Student: The target is enoyl-CoA hydratase from Acidobacteriota, possibly just one domain: MHGPAVGIGFSYVLASDISVATREATFSQSFVRVGLMPDGGSTYFLPGLVGYARAFELMATGATIKAEEALRLGLVNHVVPREELDPMVDALAARLAAAPQPALARIKAALSRGEQERLAAALDFEAEGQADCFASSDFLEGVTAFMQKRAPVFGKGKG

The starting minibinder is: MMTVEEFAERVARRYEREGVRLDEQDRRDIRYWASQLFDAPEFSEGQLARMIIALVNHARAARQ

Predicted starting complex, target first:
Amino acid sequence: MHGPAVGIGFSYVLASDISVATREATFSQSFVRVGLMPDGGSTYFLPGLVGYARAFELMATGATIKAEEALRLGLVNHVVPREELDPMVDALAARLAAAPQPALARIKAALSRGEQERLAAALDFEAEGQADCFASSDFLEGVTAFMQKRAPVFGKGKG
Amino acid sequence: MMTVEEFAERVARRYEREGVRLDEQDRRDIRYWASQLFDAPEFSEGQLARMIIALVNHARAARQ
């Protein structure tokens, strides 16, 4: 399975705060290959996980990375063999359930403070940018090249 | 599981929900792009649908 946004083939253990992936999971930001930008909040979430420079490189090149590299970059918290996923999730859930719930609520609130507004702004910005990408001649070339199994030649629309 | 024809129909319906009336040329264009892109593993069904709608928009604009 391929994902054009942030991650596919992994699952979150509890709420969206901890991520666990299996060894076979892959992650890619493929949109640039057809002249598009990422959306779905990726321009907000990805730099928060891996830093600006890594996020830019992944988005600008469209590189596919495997679970081990995603772990090294900080994209996911844990990578386990498929058969160990459920035990890992159960153990994490049990540990969090036994933790002081008022403290956990405060930690989540502090870490996510202002996130709704920042994410909404990023989504609005992505929607505007993606509409421009869709309207561009680069998108037409990108899809055409993709279908023809050839490298795209971007930049035809620059005067 | 889904056929190319079923995918094309879903794309057309998604397009129409945005308030656009599709003529026969638009419907031919949707079926064409669906047939070319349906098996592309790099994109989800929803992403392919948005791409097809954008491609048809380009074709509509070129006819103006």

Tutor: All structures and binding outcomes here are computed predictions, with no experiment behind them.

Student: Binder F43, in a loop, touches target V34 and F146; A54, in helix 3, touches target F134 and F139. Should F43->R + A54->E go into affinity maturation?

Tutor: No, predicted binding collapses, and no reliable pose emerges. Burying charges against these hydrophobic patches is probably costly, though either edit could be responsible.

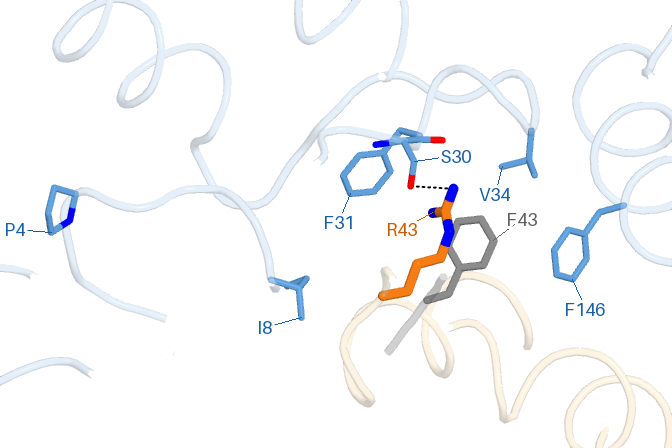
F43->R near target F31, V34 and F146, with the old side chain gray, the new one orange and target residues blue. Throughout, dashed lines are the polar contacts of just the one model drawn; a bond that most other predictions lack is treated as absent in the text.

Student: Binder Q36, in helix 2, touches target M147. Which way would Q36->Y + F43->I move binding?

Tutor: Downward, in the model. Y36 still meets M147, but I43 has no stable contact, and binder L37 loses its packing. Isoleucine may lack the ring's reach.

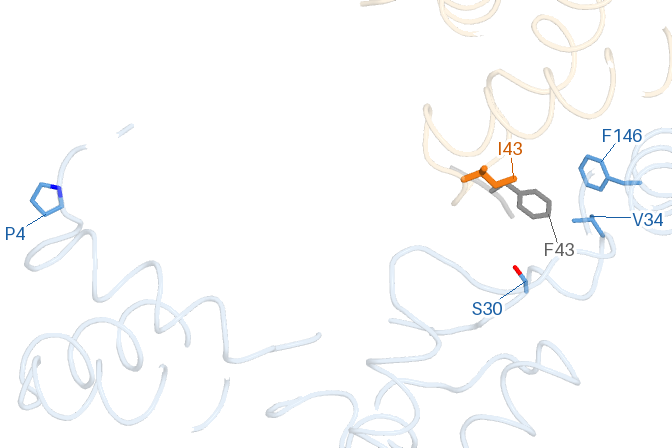
F43->I near target V34 and F146.

Student: Binder L37, in helix 2, rests against target V143, F146 and M147. How does L37->E + A54->S fare against the template?

Tutor: Much worse, with no dependable pose predicted. Both edits bring polar groups to oily surfaces, which likely cannot replace the water those groups give up.

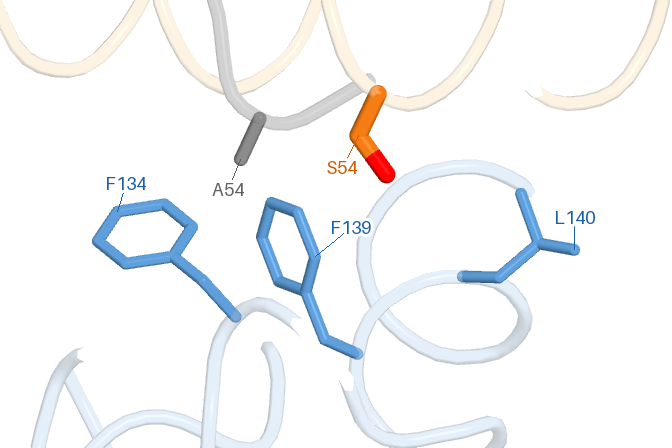
A54->S near target F134 and F139.

Student: Binder M51, in helix 3, touches target F139, as A54 does. Would M51->I + A54->G hurt?

Tutor: No, it should help, and this candidate becomes the template. I51 meets target F31, F139 and V143, while G54 only grazes F134 and F139. Binder E42 gains a backbone hydrogen bond to target S30, and F43 adds target S30 and F31. Removing the methyl at 54 may let the binder settle closer, but the edits aren't separated.

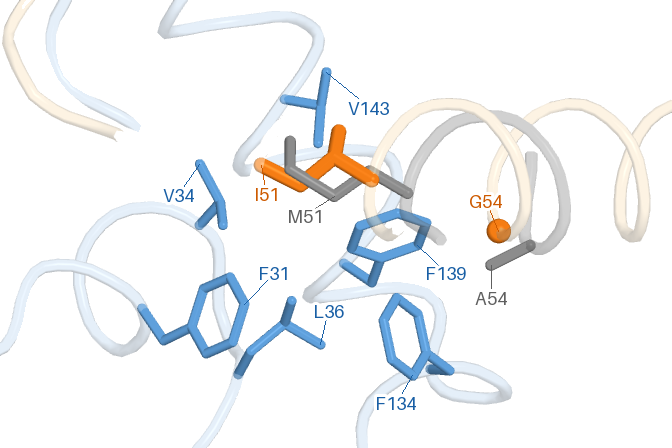
M51->I + A54->G near target F31, F134, F139 and V143.

Student: Besides that hydrogen bond, binder E42 leans on target F146, beside F43. True or false: E42->D + F43->M would cost binding.

Tutor: True, a large loss is predicted. D42 forms a salt bridge with target R33 but gives up S30 and F146, and M43 keeps only V34. The charge pair apparently cannot replace the loop's fit.

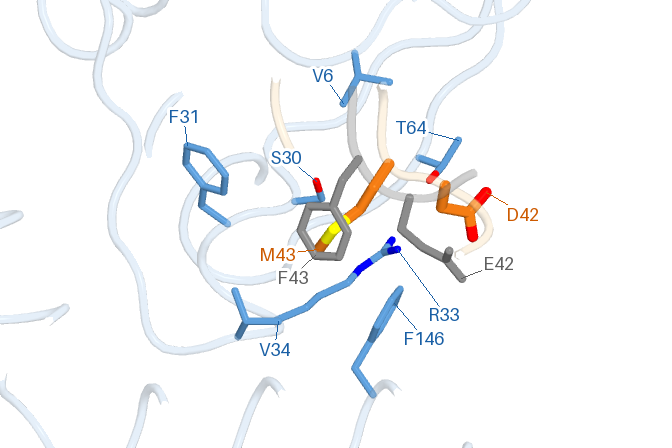
E42->D + F43->M near target S30, R33, V34 and F146.

Student: Binder A40, in the loop, touches target F146, and G54 skims target F134 and F139. Should A40->G + G54->D go forward?

Tutor: No, modelled binding falls sharply, leaving no trustworthy pose. Aspartate probably crowds the rings with a buried charge; glycine could also loosen the loop.

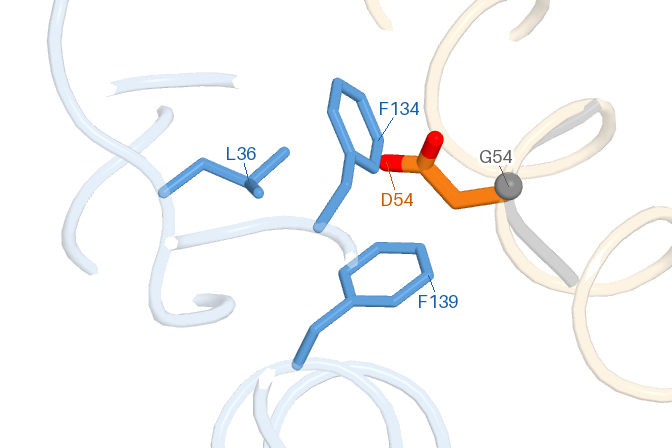
G54->D laid onto the template's pose, near target F134 and F139.

Student: In helix 3, binder L55 touches target F139 and V143. Binder H58 hydrogen-bonds to the target's F134 backbone and contacts A135, F139 and L140. Where would L55->V + H58->F move binding?

Tutor: Far downward, by prediction. V55 keeps its partners, but F58 makes no lasting contact. Phenylalanine cannot form histidine's hydrogen bond, which may anchor this end.

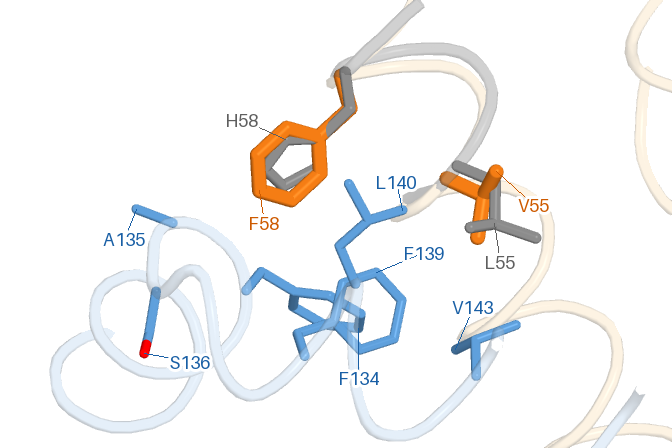
L55->V + H58->F near target F134, F139, L140 and V143.

Student: Binder R14, in helix 1, has no regular target contact, unlike L55. How does R14->E + L55->F compare?

Tutor: It is predicted to fare much worse. E14 stays off the interface, while F55 trades target F139 for L140 and keeps V143. The ring may fit poorly, though the charge reversal could also matter.

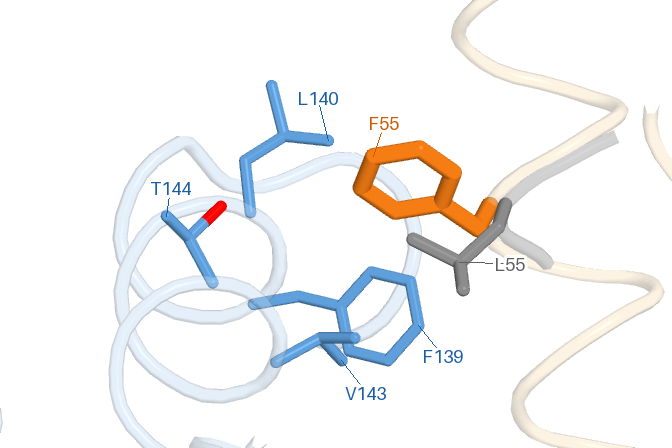
L55->F near target F139, L140 and V143.

Student: Binder R28, in helix 2, makes no steady contact with the target. Would R28->A hurt?

Tutor: No real effect is expected, and the template stays. A28 makes none either, so this side chain seems dispensable.

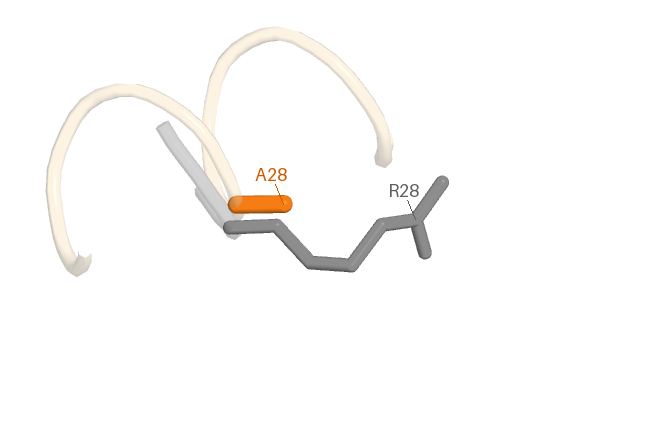
R28->A, with no target residue close enough to draw.

Student: Binder S44, in the loop, brushes target V6, and L55 sits on target F139 and V143. True or false: S44->N + L55->S would cost binding.

Tutor: True, predicted binding drops. N44 still brushes V6, but S55 hardly reaches either partner, probably leaving that hydrophobic patch underfilled.

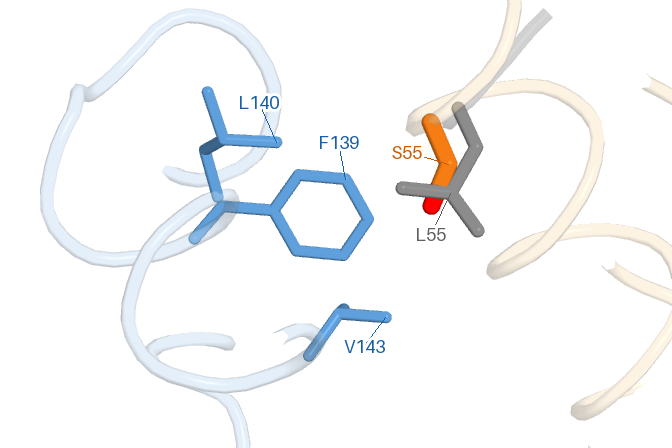
L55->S near target F139 and V143.

Student: Binder Q47, in helix 3, touches target F31, and H58 holds the target's F134 backbone. Should Q47->L + H58->L go into maturation?

Tutor: No, it seems to weaken modelled binding. L47 touches target S30 and F31, but L58 keeps only F139. The hydrogen bonds from binder 58 and 42 both vanish, and greasier side chains apparently don't compensate.

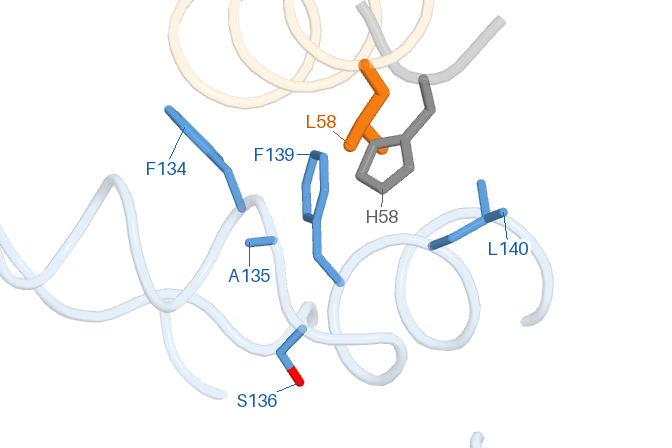
H58->L near target F134, A135, F139 and L140.

Student: Binder E42 meets target S30 and F146. In what direction would E42->A alone move binding?

Tutor: Downward, the prediction says. The backbone hydrogen bond to S30 survives, but the F146 contact goes, suggesting that glutamate's length provides useful packing.

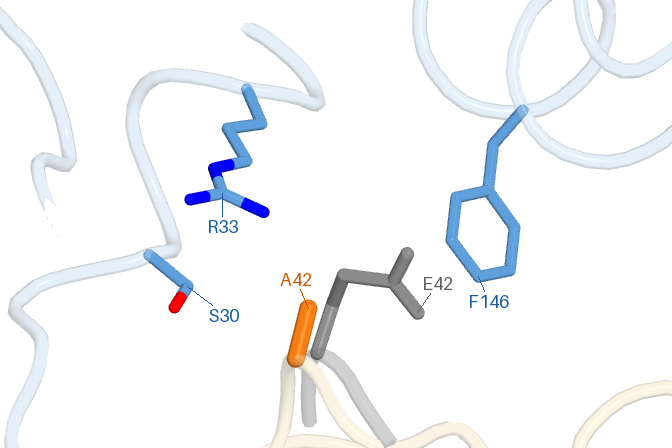
E42->A near target S30, R33 and F146.

Student: Binder F43 touches target S30, F31, V34 and F146. Binder R50, in helix 3, forms a salt bridge with target D39 and touches F134. How does F43->Y + R50->I fare?

Tutor: Worse, as modelled. Y43 loses V34, and I50 touches F31 and F134 but cannot pair with D39. Binder E42's hydrogen bond also disappears. The missing charge or the added hydroxyl could be responsible.

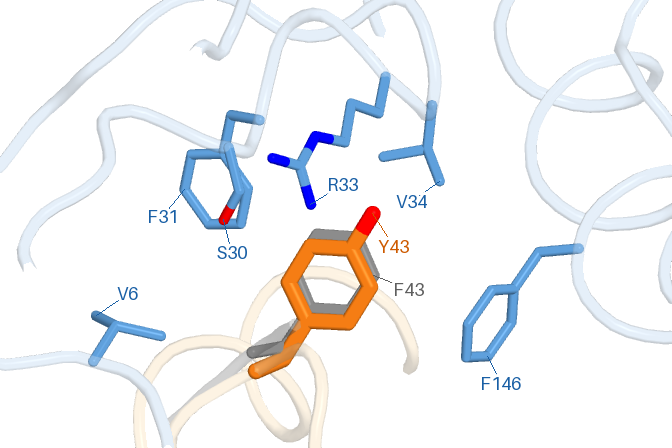
F43->Y near target S30, F31, V34 and F146.

Student: Take binder R50, paired with target D39, and the noncontacting R14 again. Would R14->M + R50->K hurt?

Tutor: Likely not; predicted binding is about equal, so the template stays. M14 makes no stable contact. K50 swaps target F134 for F31 and keeps the salt bridge, suggesting either positive residue serves.

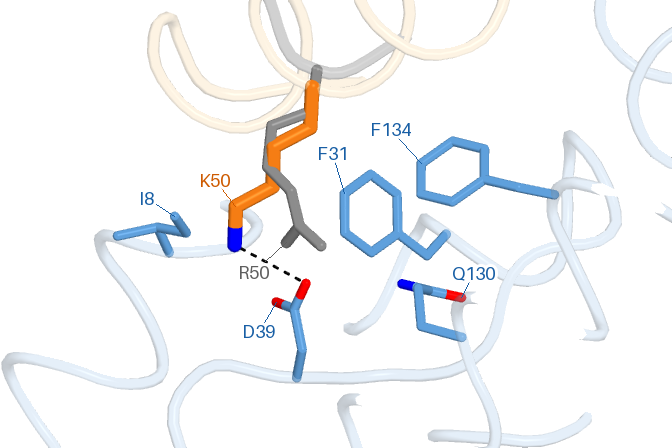
R50->K near target F31, D39 and F134.

Student: Binder W33, in helix 2, lies against target M147. True or false: W33->Y would cost binding.

Tutor: False; it gains predicted binding and becomes the template. Y33 touches the same methionine, so the contacts don't explain the gain.

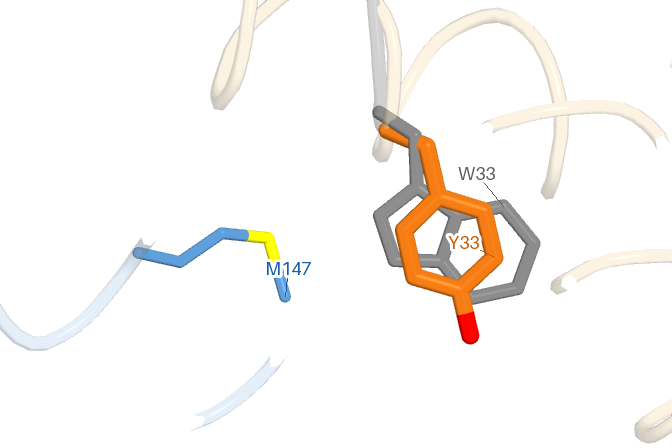
W33->Y beside target M147.

Student: Binder G54 only grazes target F134 and F139. Should G54->S go forward?

Tutor: No, predicted binding plunges. S54 now presses on both rings, while binder H58 loses target F139. As a lone edit, it suggests that even a small polar side chain props the helix away.

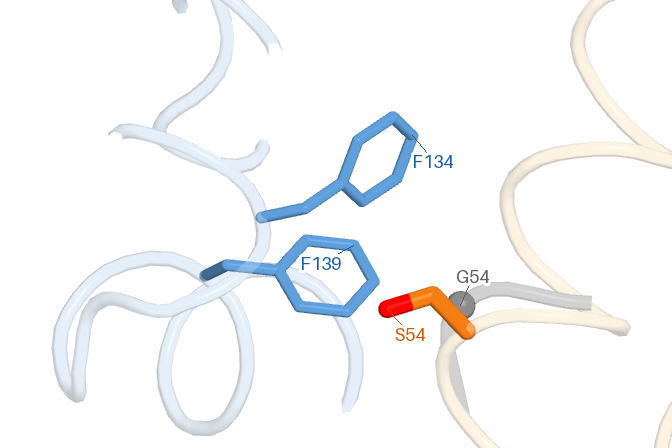
G54->S near target F134 and F139.

Student: Binder E18, in helix 1, has no steady target contact; I51 touches target F31, F139 and V143. Which way would E18->Q + I51->M move binding?

Tutor: Upward, by prediction, making this the template. Q18 stays off the interface. M51 keeps those partners and adds target V34, while binder R50 regains target F134 and L55 reaches target M147. Flexible methionine may fill the site better, though E18->Q could contribute. Its return also hints that glycine drove the earlier paired gain.

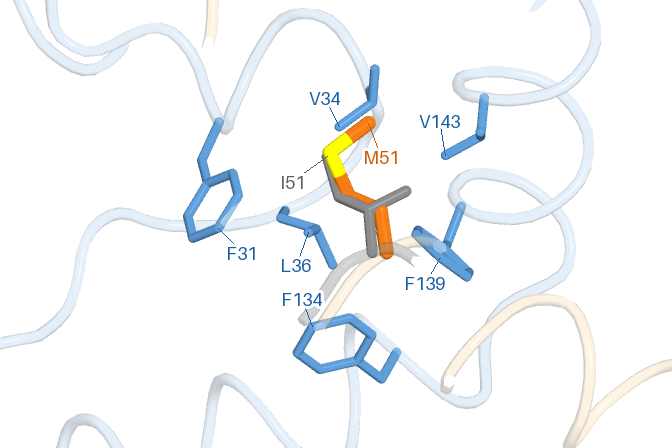
I51->M near target F31, V34, F139 and V143.

Student: Which design is best overall, and what does this target want?

Tutor: That last candidate, carrying E18->Q + W33->Y + A54->G relative to the start, has a confident modelled interface and far better predicted binding: MMTVEEFAERVARRYERQGVRLDEQDRRDIRYYASQLFDAPEFSEGQLARMIIGLVNHARAARQ

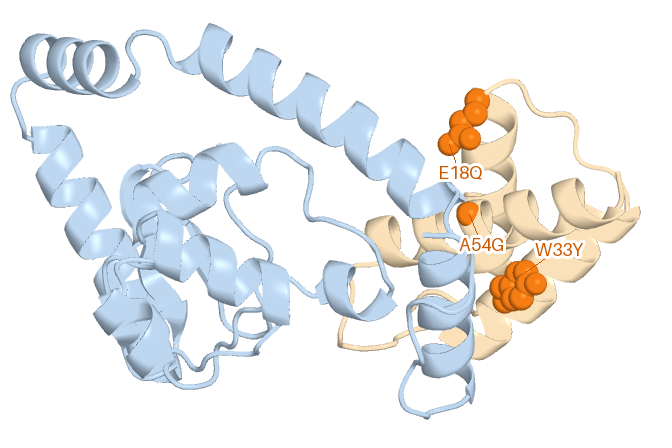
The final complex, with the target pale blue, the binder pale orange and side chains that differ from the start as orange spheres.

Tutor: The predictions favor a close, mostly hydrophobic fit. Binder F43 and M51 cover target F31 and V34, with M51 also reaching F139 and V143. Binder L37 and L55 supply aliphatic packing around target V143, F146 and M147, and tyrosine is preferred to tryptophan at binder 33. Binder 54 does best as glycine, leaving room for target F134 and F139.

The favored polar partners are a positive residue at binder 50 for target D39, histidine at 58 for the target's F134 backbone, and glutamate at 42, whose backbone meets target S30 while its side chain covers F146.

The clearest things to avoid are serine at binder 54 and alanine at 42. Paired edits also argue, less directly, against charges at 37, 43 or 54, resizing L55, and replacing F43 or H58.